User: The target is the TRUD domain of Aeromonas salmonicida tRNA pseudouridine synthase D: GVPNYYGEQRFGRGGNNLEAAKAMFAGKRIKDRNKRSLYLSAARSMLFNAIVSARIEQGLAHQLLAGDCVMLKGSHSIFSEEVLTPELAARLASGDVQLTASLWGRGRLASQGAAAEFEQAVLAPYAEWCDGLEKAGLDQDRRPLLL

The starting nanobody, numbered sequentially like the target, is: QVQLVETGGGLVQPGGSLRLSCTASGFDLSKNAMRWVRQAPGKGLEWLSGILWPRGEKTYADSVKGRFTISRDNAKNTLYLQMNSLQPDDTAVYFCAAIIVTVLEFSGPLEMKIYWGQGTQVTVSS

Predicted complex (target, then binder):
Amino acid sequence: GVPNYYGEQRFGRGGNNLEAAKAMFAGKRIKDRNKRSLYLSAARSMLFNAIVSARIEQGLAHQLLAGDCVMLKGSHSIFSEEVLTPELAARLASGDVQLTASLWGRGRLASQGAAAEFEQAVLAPYAEWCDGLEKAGLDQDRRPLLL
Amino acid sequence: QVQLVETGGGLVQPGGSLRLSCTASGFDLSKNAMRWVRQAPGKGLEWLSGILWPRGEKTYADSVKGRFTISRDNAKNTLYLQMNSLQPDDTAVYFCAAIIVTVLEFSGPLEMKIYWGQGTQVTVSS
Repeated sequence: GVPNYYGEQRFGRGGNNLEAAKAMFAGKRIKDRNKRSLYLSAARSMLFNAIVSARIEQGLAHQLLAGDCVMLKGSHSIFSEEVLTPELAARLASGDVQLTASLWGRGRLASQGAAAEFEQAVLAPYAEWCDGLEKAGLDQDRRPLLL
Repeated sequence: QVQLVETGGGLVQPGGSLRLSCTASGFDLSKNAMRWVRQAPGKGLEWLSGILWPRGEKTYADSVKGRFTISRDNAKNTLYLQMNSLQPDDTAVYFCAAIIVTVLEFSGPLEMKIYWGQGTQVTVSS
């Protein structure tokens, strides 16, 4: 499969939705509810893309980490297990489950252990954005890593 | 320059306890993901525990849950692993590690590096 990145249209012309999101999280008030929603969506999408890129760069695009949150093929059902098992690895290899990455928000991160550690390490430089997304009322969600 | 130094290993009898320390320099331990990993003789690396950013949520492998406790002292820039009820199967070299991510370009590529300590030997034997 190919990486399931959010495309350039999500971020506006020349990435201007991301620049606006940056200003918003730094304190700029955005009165237009539709624009604020767009900027939040762009920010959330950028953080997801960062996790996908980090997994690819580390050779983990197709490799299960302990605690990965996986999604059942053909549905939005998710689960994670703290311990890697040969059964779960075989299900990933067969396409029965697929790897996911966080769409950041408030609430409990669906991944656990080493996988949660990985995702949060990628997002650590974006602490202000993570906080802003949570304060805006967005909830943790998952998106497939690959198409 | 990033450096991690583990101390506190040694020989202990089954059922005993040890506290490992990992002192960090060159970065702020409280702002980065930290983990403990071990390598038993002839085996691969086994992830044991981590402290997650930003809330400091603690996570554990099933093999050590209930027996090991991770903690940190931000003033000393030091990570700890309290190990109780040790058994011969816990004999290993124990490492702390830090995952440090640097943003190279806004909304662009990241650099992820994992830094390791030298390790400290824990031997559980009668």

Expert: Every structure and binding outcome here comes from prediction, not measurement.

User: What does the nanobody's framework substitution Gly50→Lys do?

Expert: It is predicted to weaken binding, so the start remains the incumbent, the best design so far. Gly50 only grazes target Glu117. Lysine might seem a natural partner for that acid, but this candidate cannot be placed reliably on the target, leaving the cause unclear.

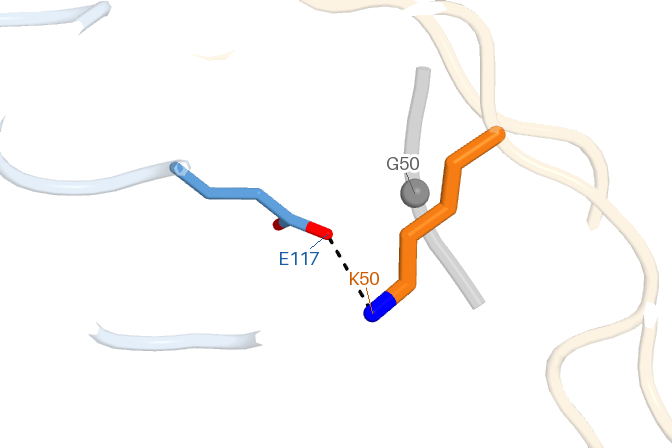
Gly50→Lys beside target Glu117, with the old residue gray, the new one orange and the target's residues blue. Only one of the repeated predictions is pictured each time, with dashes for its possible hydrogen bonds; the description keeps to bonds found in a majority of the models.

User: And Met112→His, in CDR3?

Expert: This candidate is also expected to be a weaker binder. Met112 rests against target Gln58, Phe118 and Val122. A flexible, nonpolar chain may suit that patch better, though the histidine model is too uncertain to say.

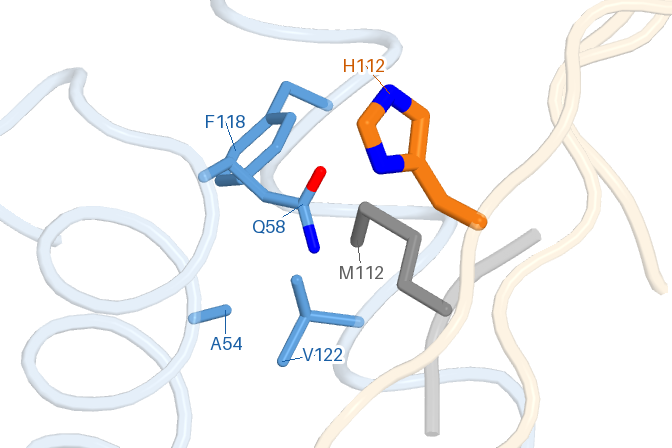
Met112→His with target Gln58, Phe118 and Val122.

User: What about Ser107→Pro in the same loop?

Expert: It is predicted to strengthen binding greatly, and the candidate becomes the incumbent. Serine only skims target Leu18, Met46 and Tyr126. Proline settles against Leu18, and the binder's neighboring Phe106 gains contact with Tyr126. Proline's ring probably adds nonpolar surface while steadying the loop.

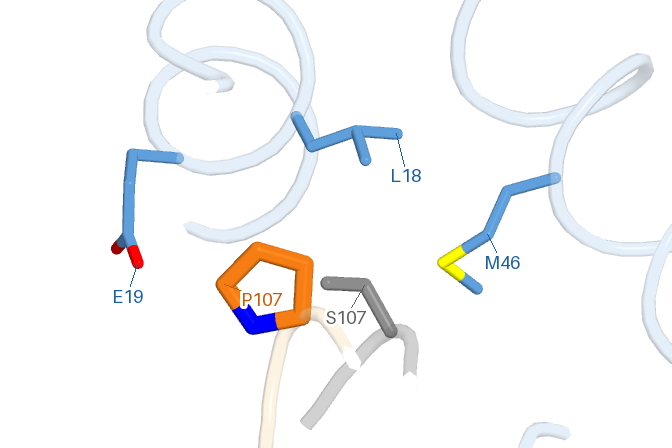
Ser107→Pro with target Leu18, Glu19 and Met46.

User: How does Ile99→Met, also in CDR3, fare?

Expert: It is predicted to be harmful and is dropped. Isoleucine touches target Glu117 and Ala121; methionine keeps Ala121 but trades Glu117 for Phe118. The shorter, branched side chain may fit better.

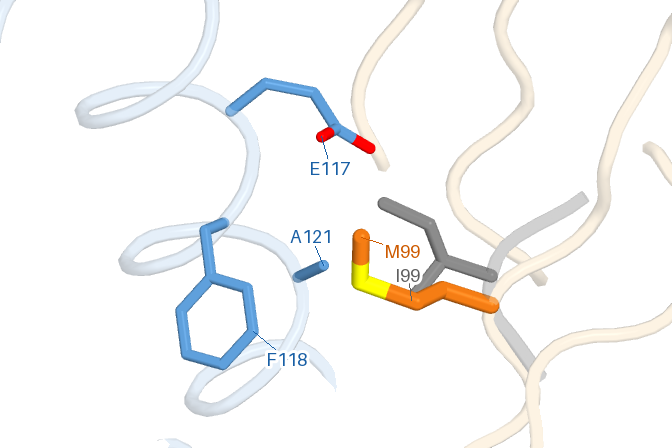
Ile99→Met with target Glu117, Phe118 and Ala121.

User: What happens with Pro54→Tyr in CDR2?

Expert: It is predicted to be helpful, and joins Pro107 in the incumbent. Proline hardly reaches target Ala124 and Ala127. Tyrosine lies against target Trp104, Gln120 and Glu134, with a hydrogen bond to Glu134 and another from its backbone to Gln120. Binder Trp53 also gains a hydrogen bond to Gln120's backbone and contact with target Cys130. These gains apparently outweigh binder Leu110 leaving target Tyr126 and binder Met112 leaving target Val122.

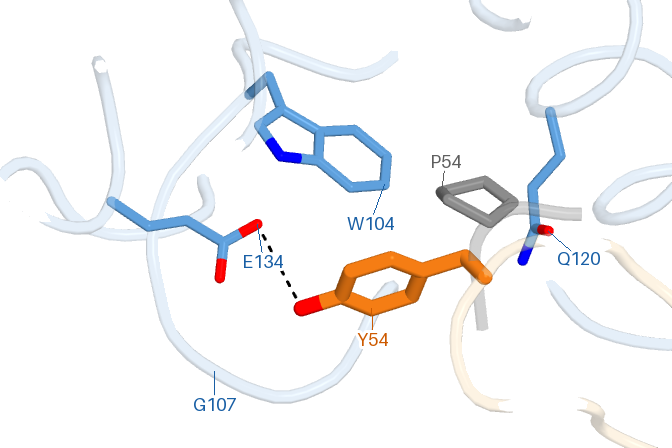
Pro54→Tyr with target Trp104, Gln120 and Glu134, the old binder laid onto the new pose.

User: And Ile99→Lys?

Expert: The substitution is predicted to weaken binding, so isoleucine stays. In this incumbent, Ile99 leans on target Glu117. Lysine forms a salt bridge with it and touches target Ala121, but that may not repay the cost of stripping water from a charged group.

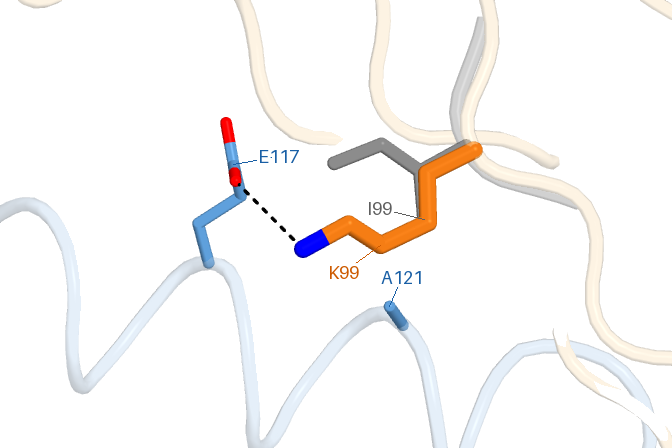
Ile99→Lys with target Glu117 and Ala121.

User: What does Pro107→Trp do?

Expert: It is predicted to be harmful. Tryptophan keeps proline's contact with target Leu18 and adds Glu19 and Met46, while binder Leu110 regains target Tyr126. However, binder Phe106 loses Glu19. The bulky ring may compete with its neighbor, and the loop gives up proline's rigidity.

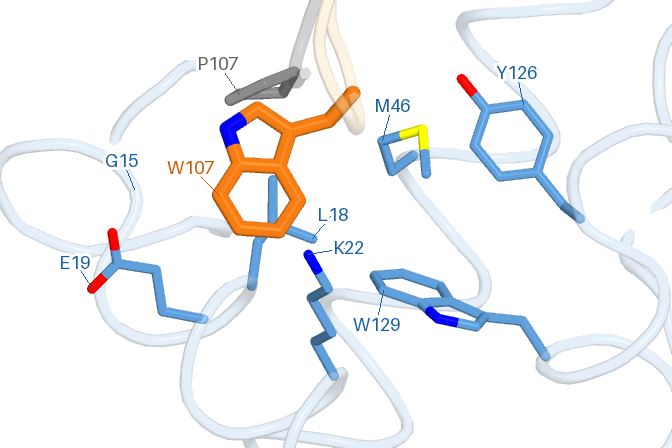
Pro107→Trp with target Leu18, Glu19, Met46 and Tyr126.

User: What about Phe106→Arg, next door in CDR3?

Expert: This candidate is expected to be a much weaker binder. Phenylalanine nestles among target Leu18, Glu19, Lys22, Tyr126 and Trp129. Arginine exchanges all that packing for a hydrogen bond to the backbone of target Pro125, which suggests the patch prefers a nonpolar ring.

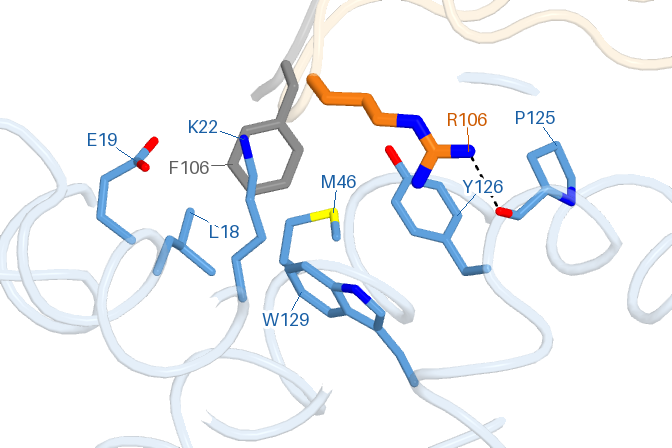
Phe106→Arg with target Leu18, Glu19, Lys22, Pro125, Tyr126 and Trp129.

User: And Phe106→His?

Expert: It too is predicted to weaken binding sharply, so Phe106 stays. Histidine holds target Tyr126 and Trp129 but loses Leu18, Glu19 and Lys22. A new contact between binder Leu110 and target Ala50 does not compensate. The smaller, more polar ring seems unable to span the patch.

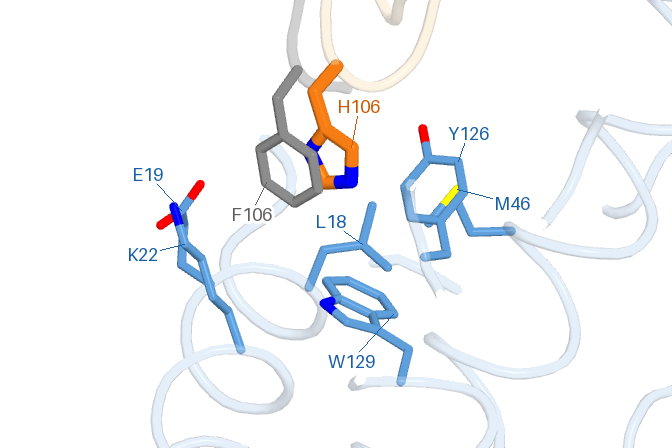
Phe106→His with target Leu18, Glu19, Lys22, Tyr126 and Trp129.

User: How does Tyr54→Asn compare?

Expert: It is predicted to be harmless but no real gain, so the incumbent keeps tyrosine. Asparagine retains contact with target Trp104 and the backbone hydrogen bond to Gln120. Tyrosine's other contacts go, but binder Arg55 forms a salt bridge with target Glu134, perhaps offsetting the loss.

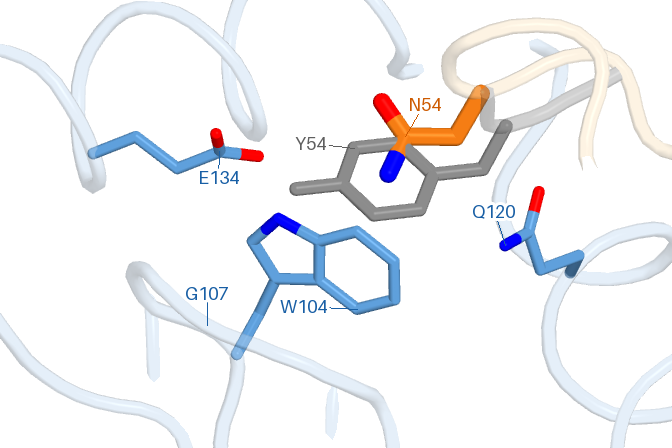
Tyr54→Asn with target Trp104, Gln120 and Glu134.

User: What about Arg35→His in CDR1?

Expert: This is predicted to be very harmful. Arginine both presses against target Glu117 and forms a salt bridge with it. Histidine, shorter and mostly uncharged, keeps only the packing. Binder Leu52 also loses target Ala116, and binder Ile99 loses Glu117, so the bridge may anchor the surrounding region.

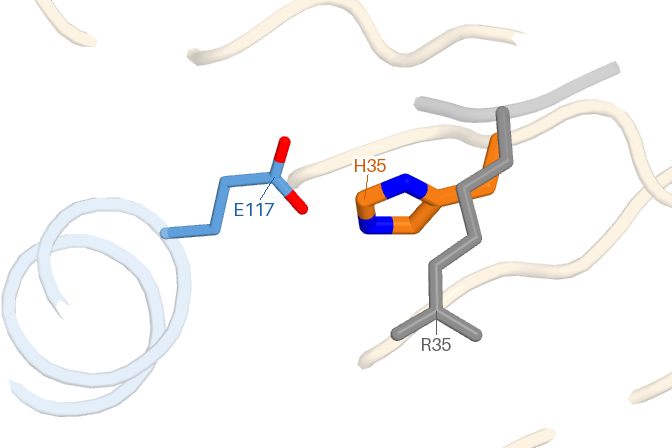
Arg35→His with target Glu117.

User: And Pro107→Glu?

Expert: A weaker binder is expected. Glutamate still touches target Leu18, but brings a negative charge near target Glu19, and binder Phe106 loses target Tyr126. Repulsion and a looser loop could both contribute.

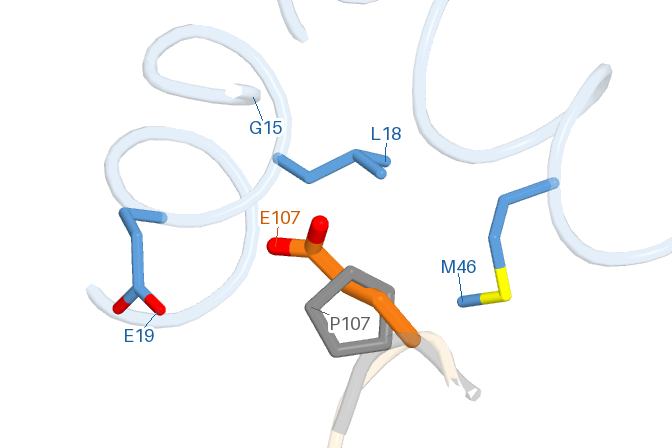
Pro107→Glu with target Leu18, Glu19 and Met46.

User: What does Ile99→His do?

Expert: It is predicted to weaken binding greatly. The side chain's contact shifts from target Glu117 to Ala121. Meanwhile, binder Met112 gains target Ala121 and Val122, and binder Arg55 pairs with target Glu134. These contacts do not explain so large a drop.

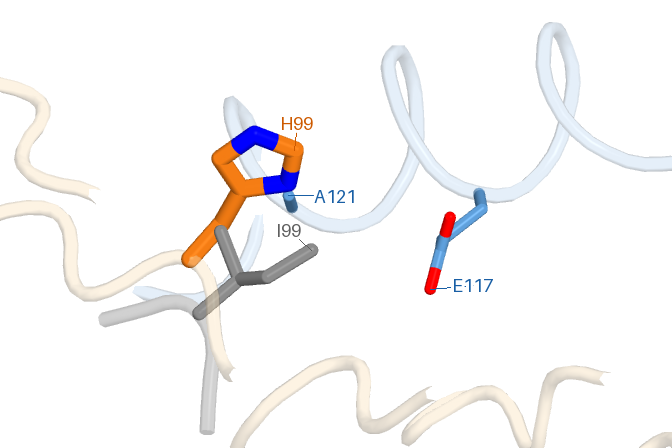
Ile99→His with target Glu117 and Ala121.

User: How does Trp53→Tyr fare in CDR2?

Expert: It is predicted to be harmful. Tryptophan stretches across target Gln120, Leu123, Ala124, Ala127 and Cys130, and hydrogen-bonds to Gln120's backbone. Tyrosine reaches only the alanines. Binder Tyr54 trades packing against Gln120 for Cys130 and a hydrogen bond to target Asp131, and binder Arg55 pairs with target Glu134, but this apparently cannot replace the larger ring.

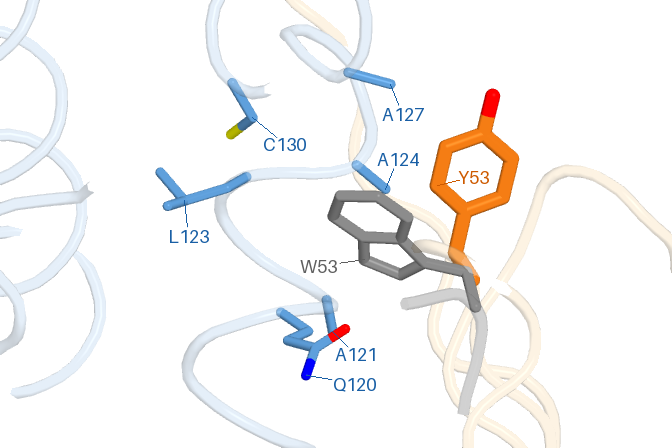
Trp53→Tyr with target Gln120, Leu123, Ala124, Ala127 and Cys130.

User: And Trp53→Gln?

Expert: This candidate is also expected to bind more weakly, so Trp53 stays. Glutamine preserves the hydrogen bond and contact with target Gln120 and Ala124, but loses Leu123, Ala127 and Cys130. Binder Tyr54 lets go of Gln120 and touches Cys130, while binder Arg55 again pairs with target Glu134. The hydrogen bond seems insufficient without tryptophan's broad surface.

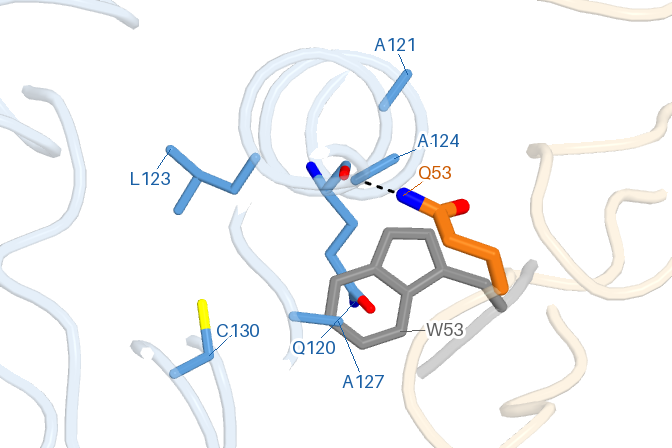
Trp53→Gln with target Gln120, Leu123, Ala124, Ala127 and Cys130.

User: What about Leu52→Gly in the same loop?

Expert: It is predicted to be harmless, though not helpful, and the incumbent stands. Leucine contacts target Ala116, Glu117 and Gln120, whereas glycine merely brushes Gln120. Binder Tyr54 also loses its backbone hydrogen bond to Gln120. A salt bridge gained between binder Arg55 and target Glu134 may compensate.

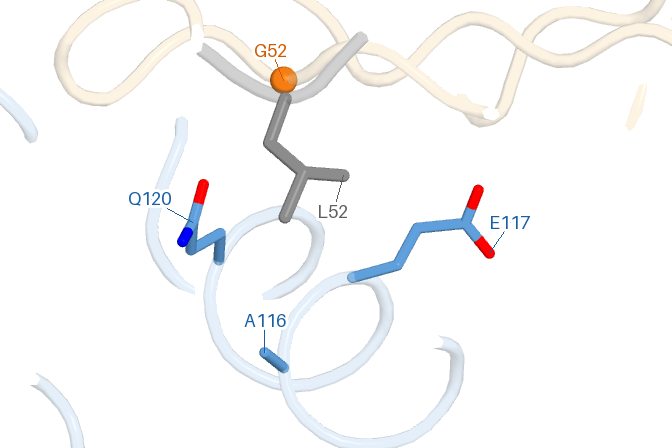
Leu52→Gly with target Ala116, Glu117 and Gln120.

User: Which candidate ranks best overall?

Expert: The one carrying Ser107→Pro and Pro54→Tyr, which is expected to be a much stronger binder than the start: QVQLVETGGGLVQPGGSLRLSCTASGFDLSKNAMRWVRQAPGKGLEWLSGILWYRGEKTYADSVKGRFTISRDNAKNTLYLQMNSLQPDDTAVYFCAAIIVTVLEFPGPLEMKIYWGQGTQVTVSS

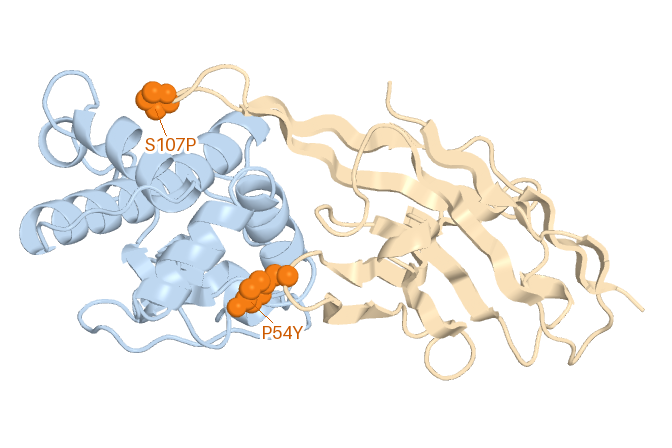
The final complex, with the target pale blue, the binder pale orange and its Tyr54 and Pro107 side chains as orange spheres.

User: What does this target want from a binder?

Expert: The predictions favor broad rings against its helices, supported by a well-placed charge. On the binder, that means Phe106 spanning the patch around target Leu18, Tyr126 and Trp129, Trp53 lying along target Gln120 to Cys130, and Arg35 pairing with target Glu117.

They also favor proline at binder position 107, isoleucine at 99 and, with less structural support, Gly50 and Met112. At 54, tyrosine and asparagine do about equally well, both reaching target Trp104 and Gln120, and position 52 tolerates losing its side chain. Binder Val101 and Val103 cover the area around target Pro125, but no candidate tests them.

The predictions argue most strongly against arginine or histidine at 106 and histidine at 35 or 99. They also disfavor smaller side chains at 53, an acid near target Glu19, and additions that only look attractive as contacts, such as Trp107's extra packing or Lys99's salt bridge.